Mutating a Minibinder Against a HicB Family Antitoxin

The surface that this 82-residue minibinder covers on its target, a HicB family antitoxin from Gammaproteobacteria, includes an aromatic patch bordered by acidic residues, one face of a helix, and an exposed strand near the C-terminus. Every structure and every effect on binding described here is a computed prediction, and none has been measured.

Target sequence: MNSEKMFDAGLYNITVRKGNFDGEVFFEAKVKELPDVAEYADSYEEAYLLAIDSLETTAEALAEQGKVMPSPILENDDFSGRITLRMPKSIHAALSSWSDSEDISLNQLLVNCLAFTLGEKFGVTRTIHSIKSSIGSLNQTDFMNVQPKRQQVAKIVSIKPIMEGATEQRCYG

Starting binder sequence: MSSPELERAVEEMQSEKLDRAEKRIRLSLEHFARHDPEFRGMPGAEIRVILYADGDGVRPTIESQGPIDPDVKARVEALARQ

Computed backbone of the complex, before any changes:
Amino acid sequence: MNSEKMFDAGLYNITVRKGNFDGEVFFEAKVKELPDVAEYADSYEEAYLLAIDSLETTAEALAEQGKVMPSPILENDDFSGRITLRMPKSIHAALSSWSDSEDISLNQLLVNCLAFTLGEKFGVTRTIHSIKSSIGSLNQTDFMNVQPKRQQVAKIVSIKPIMEGATEQRCYG
Amino acid sequence: MSSPELERAVEEMQSEKLDRAEKRIRLSLEHFARHDPEFRGMPGAEIRVILYADGDGVRPTIESQGPIDPDVKARVEALARQ
């Protein structure tokens, strides 16, 4: 891919919605594959284009470090939910005995094991709504007193890492 | 043609444009700070986005302090673009 970009940000799952944010109406574009990306604009098209730019810039920055973007997430409709699994006879026998002792089908036992493994690997609960609603606007005033005086340069937006000592239980308040 | 009322109206339009840009960028950056695990692991870091009115638009300038991974800085720069 000599002089042309291989990266196609349009394959990513971008959602744009109109919403009220701190009393003002904005259009929010979020990227499913990059949960840390949220763009805000005055129109649907602007929000979408900002998300595209964020994807392209992220891809370029990662490529410079020898890293790759997450793959675009496929819709569930692209998968049948059926597979053929081959396993050693001893594993099959053990799983069959386990499912019998739990009074569930072998298939149901396997689905439970896979769901548990996926939950551990991807932290399923952190990708739903709880993180976003729990940490709402709590940190928007953190460390703002550092640089509020730059009146000659118009406006300053500053961010620092959120305190690592905070636990997720504090996000319920 | 040049009147105090016209100058005040232009200044109010530029100030409001700058205020909206600040709000959009603050929403984006605060979202980033809450959700990016690399940035959360950089406990001496600070990133500042300085916004200037520039013609009929807004121009961001990025300053950083502390140990910032270059890809984190680049992603913040992307979020700060208009």

The binder's first helix lies across target Phe21, Phe26 and Tyr40. Its first strand pairs with the target strand running from Lys155 to Ile159, and its third helix meets the target helix around Thr57 and Leu62. Each trial mutates the best design so far, called the incumbent, and is judged against it.

Trial 1. Arginine is put in place of binder Leu27, which sits in the first helix and rests against target Phe21, Phe26 and Tyr40. The variant ranks far worse, and the starting design remains the incumbent. No reliable binding pose emerges. The likely reason is that leucine fits snugly among the aromatic rings, whereas arginine brings a longer chain and a charge that is costly to remove from water.

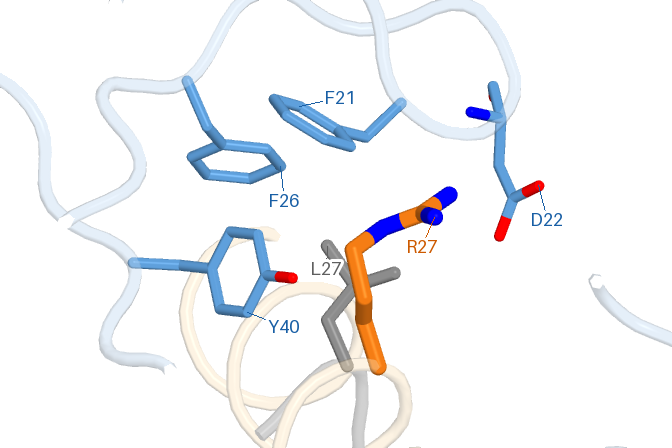
Arginine in place of binder Leu27 near target Phe21, Phe26 and Tyr40, with the old side chain gray, the new one orange and target residues blue. Here and below, any dashes link polar atoms that lie close in one sampled model; the text follows the consensus of the predictions, so the two can differ.

Trial 2. Arginine in place of Leu27 is now combined with tryptophan in place of Ile50 and isoleucine in place of Ser64. Binder Ile50, in the first strand, touches target Val153 and Ile156, while Ser64 is a loop residue with no consistent partner. The combination is predicted to weaken binding greatly and is dropped. Again the pose is uncertain. The arginine alone could account for this, so little is learned about its companions.

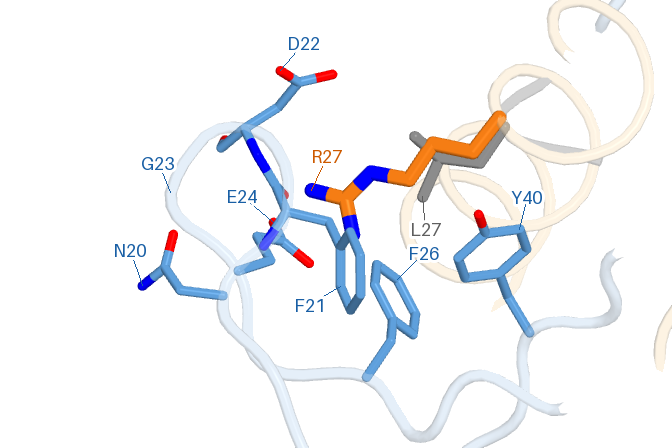
Arginine in place of binder Leu27, with target Phe21, Glu24, Phe26 and Tyr40.

Trial 3. The same arginine in place of Leu27 is joined by arginine in place of Glu30 and phenylalanine in place of Tyr52. Binder Glu30 grazes target Ile159 from the first helix, and Tyr52 meets target Val153 from the first strand. This design scores far below the incumbent. It has no dependable pose, and the shared Leu27 mutation probably masks whatever the others do.

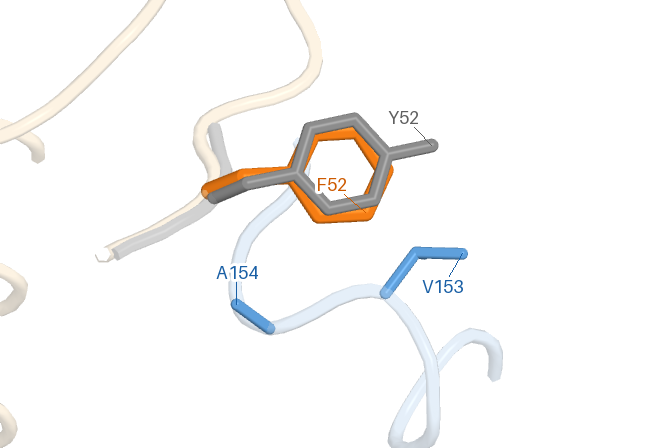
Phenylalanine in place of binder Tyr52, with target Val153 and Ala154.

Trial 4. Phenylalanine in place of binder Tyr52 is tried alone, removing the hydroxyl from the ring that lies against target Val153. The ranking is essentially unchanged, so tyrosine stays. The new ring contacts target Pro148 and Ala154, and binder Leu18 picks up Val153, although a hydrogen bond from binder Arg20 to the target's Val25 backbone disappears. The hydroxyl appears dispensable.

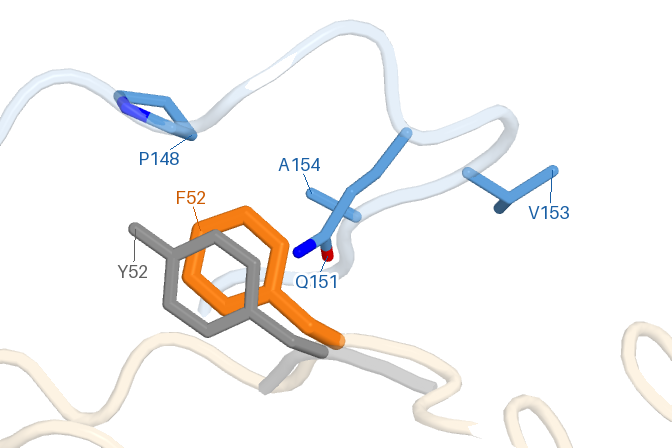
Phenylalanine in place of binder Tyr52, with target Pro148, Gln151, Val153 and Ala154.

Trial 5. Tryptophan in place of binder Ile50, also alone, enlarges the side chain that meets target Val153 and Ile156. The variant scores about level with the incumbent and is not adopted. Tryptophan keeps the contact with Ile156 but loses Val153. This position seems to have room for a large hydrophobic group without rewarding the added bulk.

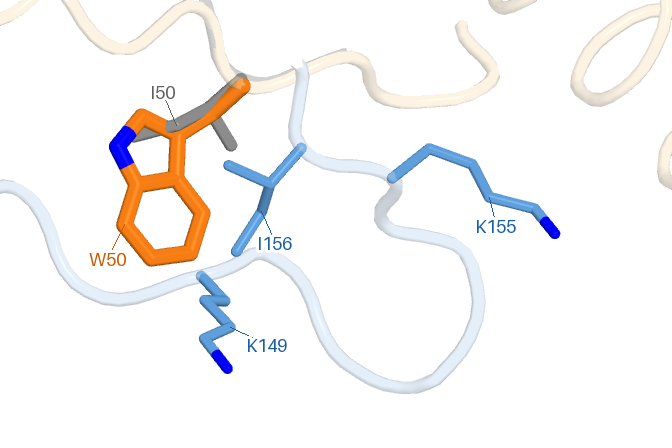
Tryptophan in place of binder Ile50, with target Lys149, Lys155 and Ile156.

Trial 6. The binder receives isoleucine in place of Leu27, leucine in place of Glu38 and tyrosine in place of Leu51. Leu27 occupies the aromatic patch, Glu38 in the second helix forms a salt bridge with target Lys67, and Leu51 meets target Lys155 through both packing and backbone hydrogen bonding. The set is expected to reduce affinity sharply and is discarded. No trustworthy pose is found. Altered branching at position 27, the lost charge pair or a crowded strand could each be responsible.

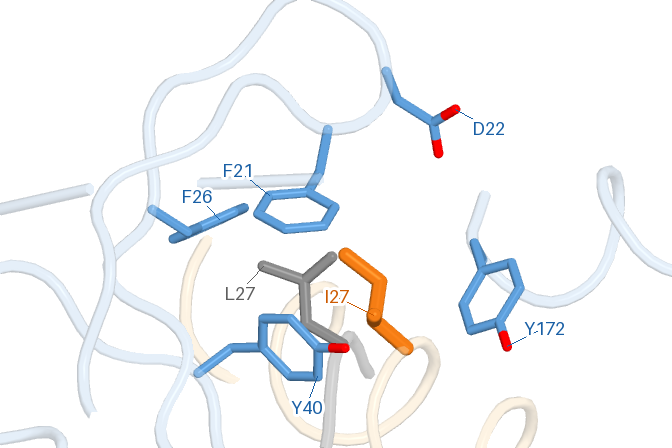
Isoleucine in place of binder Leu27, with target Phe21, Phe26 and Tyr40.

Trial 7. Isoleucine in place of binder Ser64 is tried by itself, at a loop position with no lasting target contact. It ranks better and becomes the incumbent. The isoleucine has no steady partner either. Elsewhere, binder Arg75 gains target Val37, while binder Leu29 and Ala33 lose target Val157 and Ile159, respectively. These contacts do not explain the gain, which may arise within the binder's own fold.

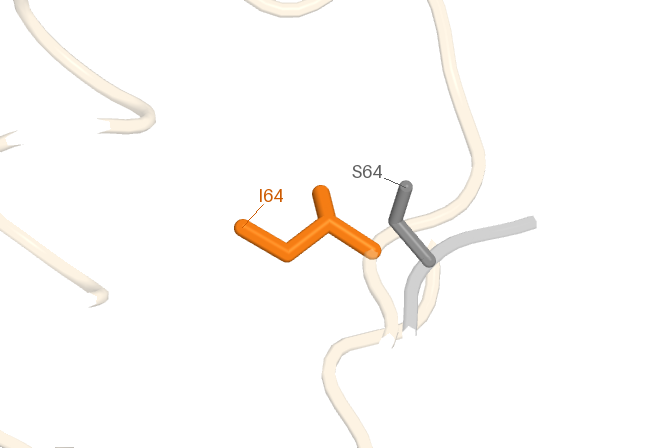
Isoleucine in place of binder Ser64, with no target residue near enough to be drawn.

Trial 8. Arginine in place of Leu27, the binder residue facing target Phe21, Phe26 and Tyr40, is tested on the design carrying Ile64. Predicted binding is far weaker, and leucine is retained. Once more the complex has no credible pose. The acidic residues bordering the patch apparently cannot compensate for a charge placed among its rings.

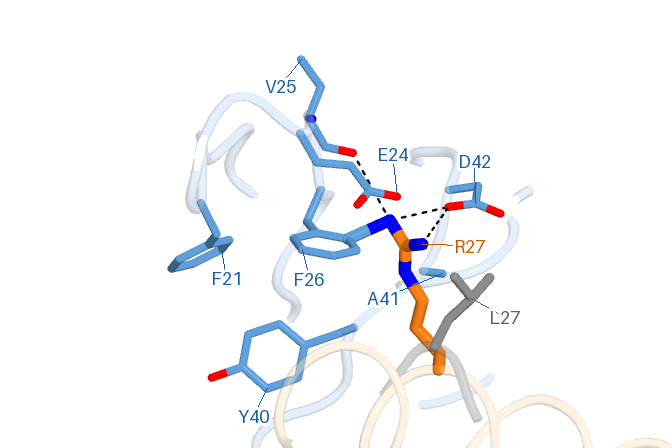
Arginine in place of binder Leu27, with target Phe21, Glu24, Phe26, Tyr40 and Asp42.

Trial 9. Isoleucine goes in place of binder Leu79, which lies against target Glu39 from the third helix. The variant scores far below the incumbent and is set aside. Isoleucine only brushes Glu39, and the distant salt bridge between binder Glu22 and target Lys155 is lost. Because the two isomers are similarly hydrophobic, shape is the likely cause: isoleucine branches closer to the backbone and may fit this helical site poorly.

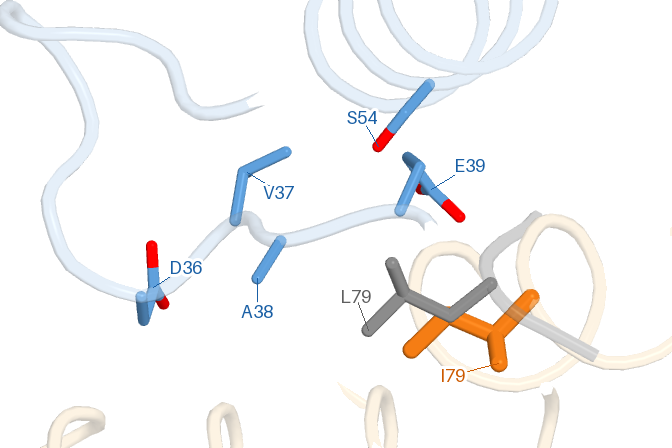
Isoleucine in place of binder Leu79, with target Val37, Ala38, Glu39 and Ser54.

Trial 10. Glutamine is put in place of binder Val49, whose backbone hydrogen bonds to that of target Val157 in the paired strands. This mutation is expected to reduce affinity greatly and is rejected. The backbone pairing survives, but the binder shifts, and its Phe39 and Ile50 lose target Ile159 and Ile156, respectively. Valine is nonpolar and favors strands, so it probably steadies this segment in a way glutamine cannot.

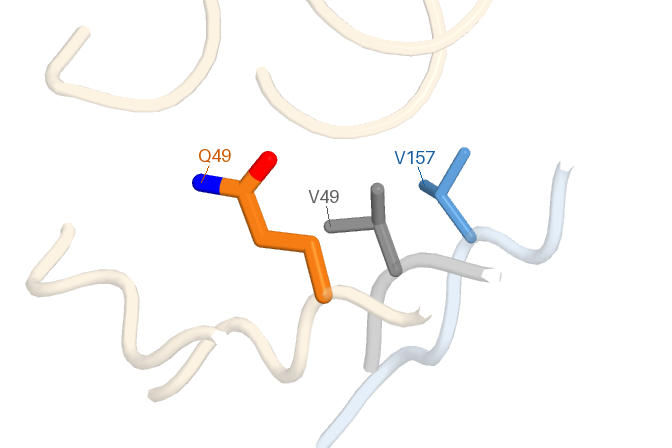
Glutamine in place of binder Val49, with target Val157.

Trial 11. The mutations are alanine in place of Leu18, glycine in place of Ile47 and leucine in place of Arg75. Binder Leu18, in the first helix, touches target Ala154 and Lys155, and Ile47 pairs with the target's Ile159 backbone. Arg75, in the third helix, forms a salt bridge with target Asp36 and leans on Val37 and Thr58. The variant ranks far worse and is not kept. Its pose cannot be assigned with confidence. Lost packing, a more flexible strand and a missing salt bridge are all plausible causes.

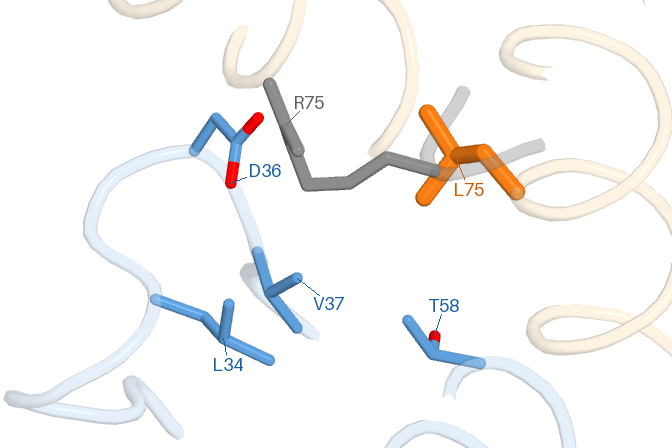
Leucine in place of binder Arg75, with target Leu34, Asp36, Val37 and Thr58.

Trial 12. The binder takes asparagine in place of Asp36, leucine in place of Met42 and threonine in place of Asp71. Its Asp36, in a loop, lies against the target's own Asp36, bringing like charges together. Met42, also in a loop, grazes target Pro161, and Asp71 in the third helix touches target Ala61, Leu62 and Gln65. The set is predicted to strengthen binding, and all three mutations enter the incumbent. Asn36 now hydrogen bonds to target Asp36, Leu42 brushes target Pro161 and Met163, and Thr71 keeps only Leu62. Binder Ala33 and Ile47 also come to rest on target Ile159. Exchanging repulsion for a hydrogen bond is an attractive explanation, but no mutation here is tested separately.

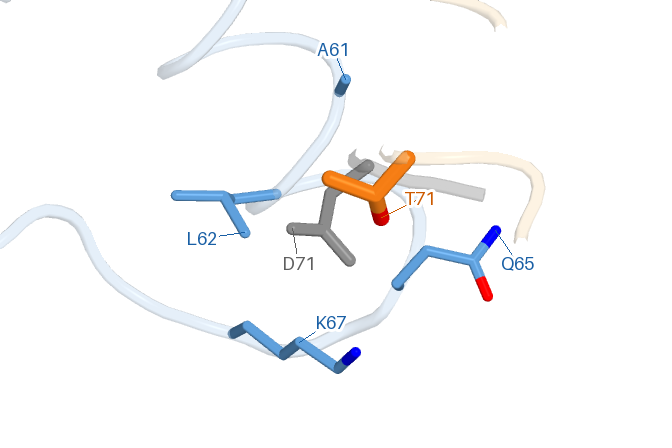
Threonine in place of binder Asp71, with target Ala61, Leu62, Gln65 and Lys67.

Trial 13. Next come asparagine in place of Asp19, glycine in place of Leu29 and methionine in place of Glu46. In the binder's first helix, Asp19 forms a salt bridge with target Lys155, and Leu29 covers target Val157 and Ile159. The binder's loop residue Glu46 hydrogen bonds to target Ser158 and touches Lys160. The design scores below the incumbent, which stands. In a shifted pose, Asn19 makes only a hydrogen bond to Lys155, Gly29 scarcely reaches Ile159, and Met46 touches its neighbors without hydrogen bonding. Each change may loosen the hold on the target strand.

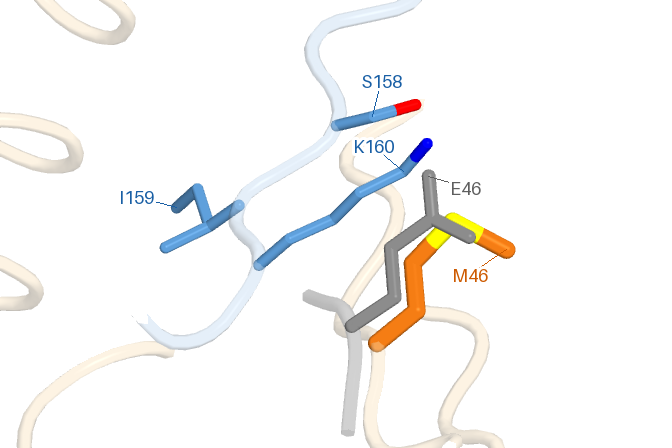
Methionine in place of binder Glu46, with target Ser158, Ile159 and Lys160.

Trial 14. This variant has alanine in place of Glu38, lysine in place of Ala53 and valine in place of Ile64. In the incumbent, binder Glu38 only skims target Lys67, Ala53 in the first strand skims target Gln151, and Ile64 has no regular partner. Expected affinity is about the same, and the incumbent is retained. Ala38 brushes target Ser137, Lys53 brushes Gln151 and Gln152, and Val64 brushes Phe143. Such peripheral positions probably tolerate substitution, although opposing effects could be canceling.

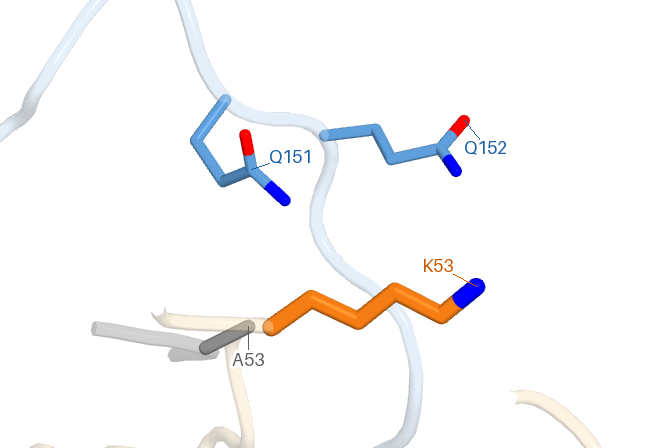
Lysine in place of binder Ala53, with target Gln151 and Gln152.

Trial 15. Isoleucine goes in place of both Arg26 and Leu29 in the binder's first helix, and threonine in place of Arg59 in its second strand. Arg26 touches target Val157, Leu29 touches Val157 and Ile159, and Arg59 has no consistent contact. The variant ranks worse and is dropped. The pose moves, bringing Ile26 onto target Ile159 and Ile29 onto Ile162, while Thr59 grazes Gln151. Both helix positions have left Val157, suggesting that the new side chains seat the helix differently, though their separate effects are unknown.

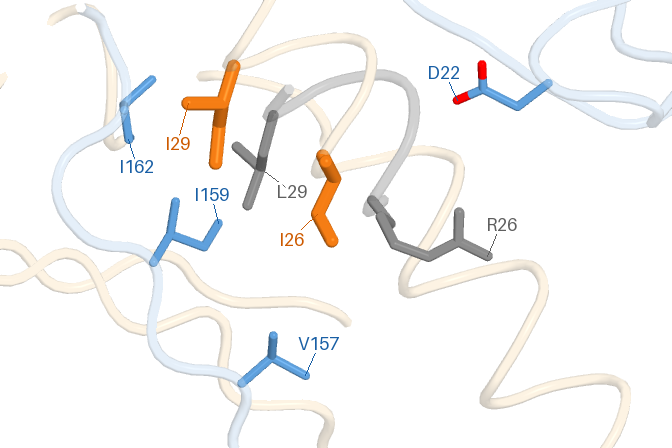
Isoleucine in place of binder Arg26 and Leu29, with target Asp22, Val157, Ile159 and Ile162.

Trial 16. Asparagine is put in place of binder Phe32, whose ring lies against target Asp36 from the first helix. The mutation is predicted to weaken binding severely, so phenylalanine stays. Asn32 hardly reaches Asp36, the pose shifts, and binder Ala33 and Ile47 lose target Ile159. A polar residue might seem a natural neighbor for aspartate, but the ring's bulk probably helps hold the interface in position.

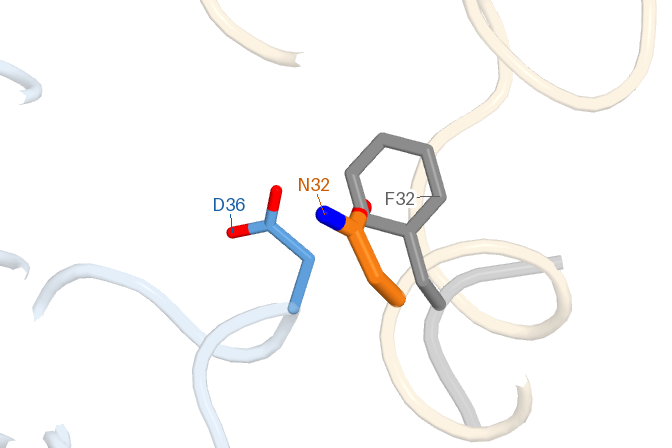
Asparagine in place of binder Phe32, with target Asp36.

Trial 17. Glutamate in place of binder Gln14 adds a charge to the first helix, at a position without a steady target contact. It scores below the incumbent and is not carried forward. Glu14 grazes target Val153, and the binder shifts, losing packing on target Ile159 and Pro161. The local contact offers no clear reason for this movement.

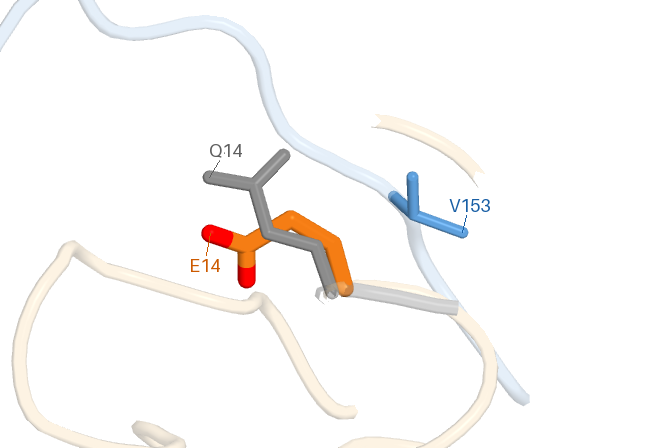
Glutamate in place of binder Gln14, with target Val153.

Trial 18. The binder receives phenylalanine in place of Arg26, lysine in place of Arg40 and glutamine in place of Glu46. Arg26 rests on target Val157, Arg40 in the second helix skims target Pro161 and Ile162, and Glu46 engages target Ser158 and Lys160. Together they are expected to reduce affinity, and the incumbent holds. In a shifted pose, Phe26 of the binder covers target Val157 and Ile159, while binder Leu29 and Ala33 lose Ile159. Neither Lys40 nor Gln46 keeps a steady contact. The ring may displace existing packing, but the lost Glu46 hydrogen bond could matter as well.

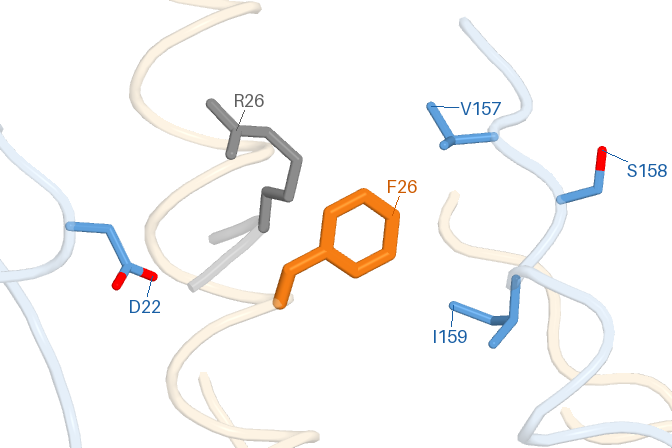
Phenylalanine in place of binder Arg26, with target Asp22, Val157, Ser158 and Ile159.

The best design overall is that of trial 12, carrying Asn36, Leu42, Ile64 and Thr71. It ranks far better than the starting design, and its interface is predicted with confidence.

Final binder sequence: MSSPELERAVEEMQSEKLDRAEKRIRLSLEHFARHNPEFRGLPGAEIRVILYADGDGVRPTIEIQGPIDPTVKARVEALARQ

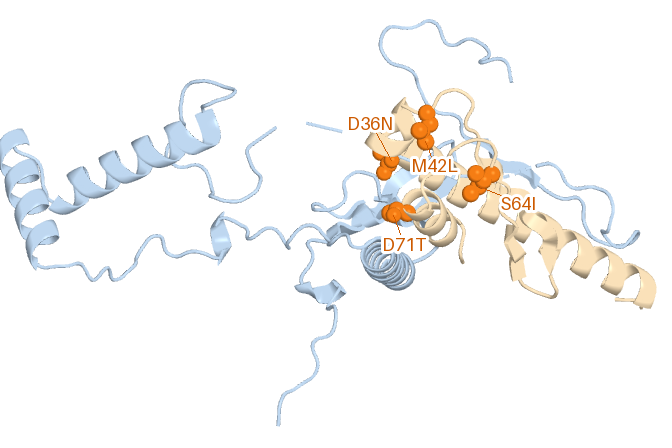
The final complex, with the target pale blue, the binder pale orange and side chains that differ from the start as orange spheres.

Against this target, the predictions favor leucine at binder position 27 to meet the aromatic patch of Phe21, Phe26 and Tyr40. They also favor a bulky ring at binder position 32, leucine's particular shape at 79, and a nonpolar, strand-forming residue at 49, amid the backbone pairing with target Lys155 to Ile159. Single mutations support each of these preferences. Binder positions 50 and 52 accept other large hydrophobic side chains without predicted benefit, and isoleucine is preferred to serine at 64 for reasons the contacts leave open.

Evidence from combined mutations is less certain. It favors a neutral hydrogen-bonding residue opposite target Asp36, together with Leu42 and Thr71, and supports keeping binder Asp19, Arg26, Leu29 and Glu46 along the target strand and Arg75 as a salt-bridge partner for target Asp36. The predictions argue against arginine in the aromatic patch, glutamine at 49, a small polar residue at 32, glutamate at 14, and the assumption that isoleucine can stand in for leucine.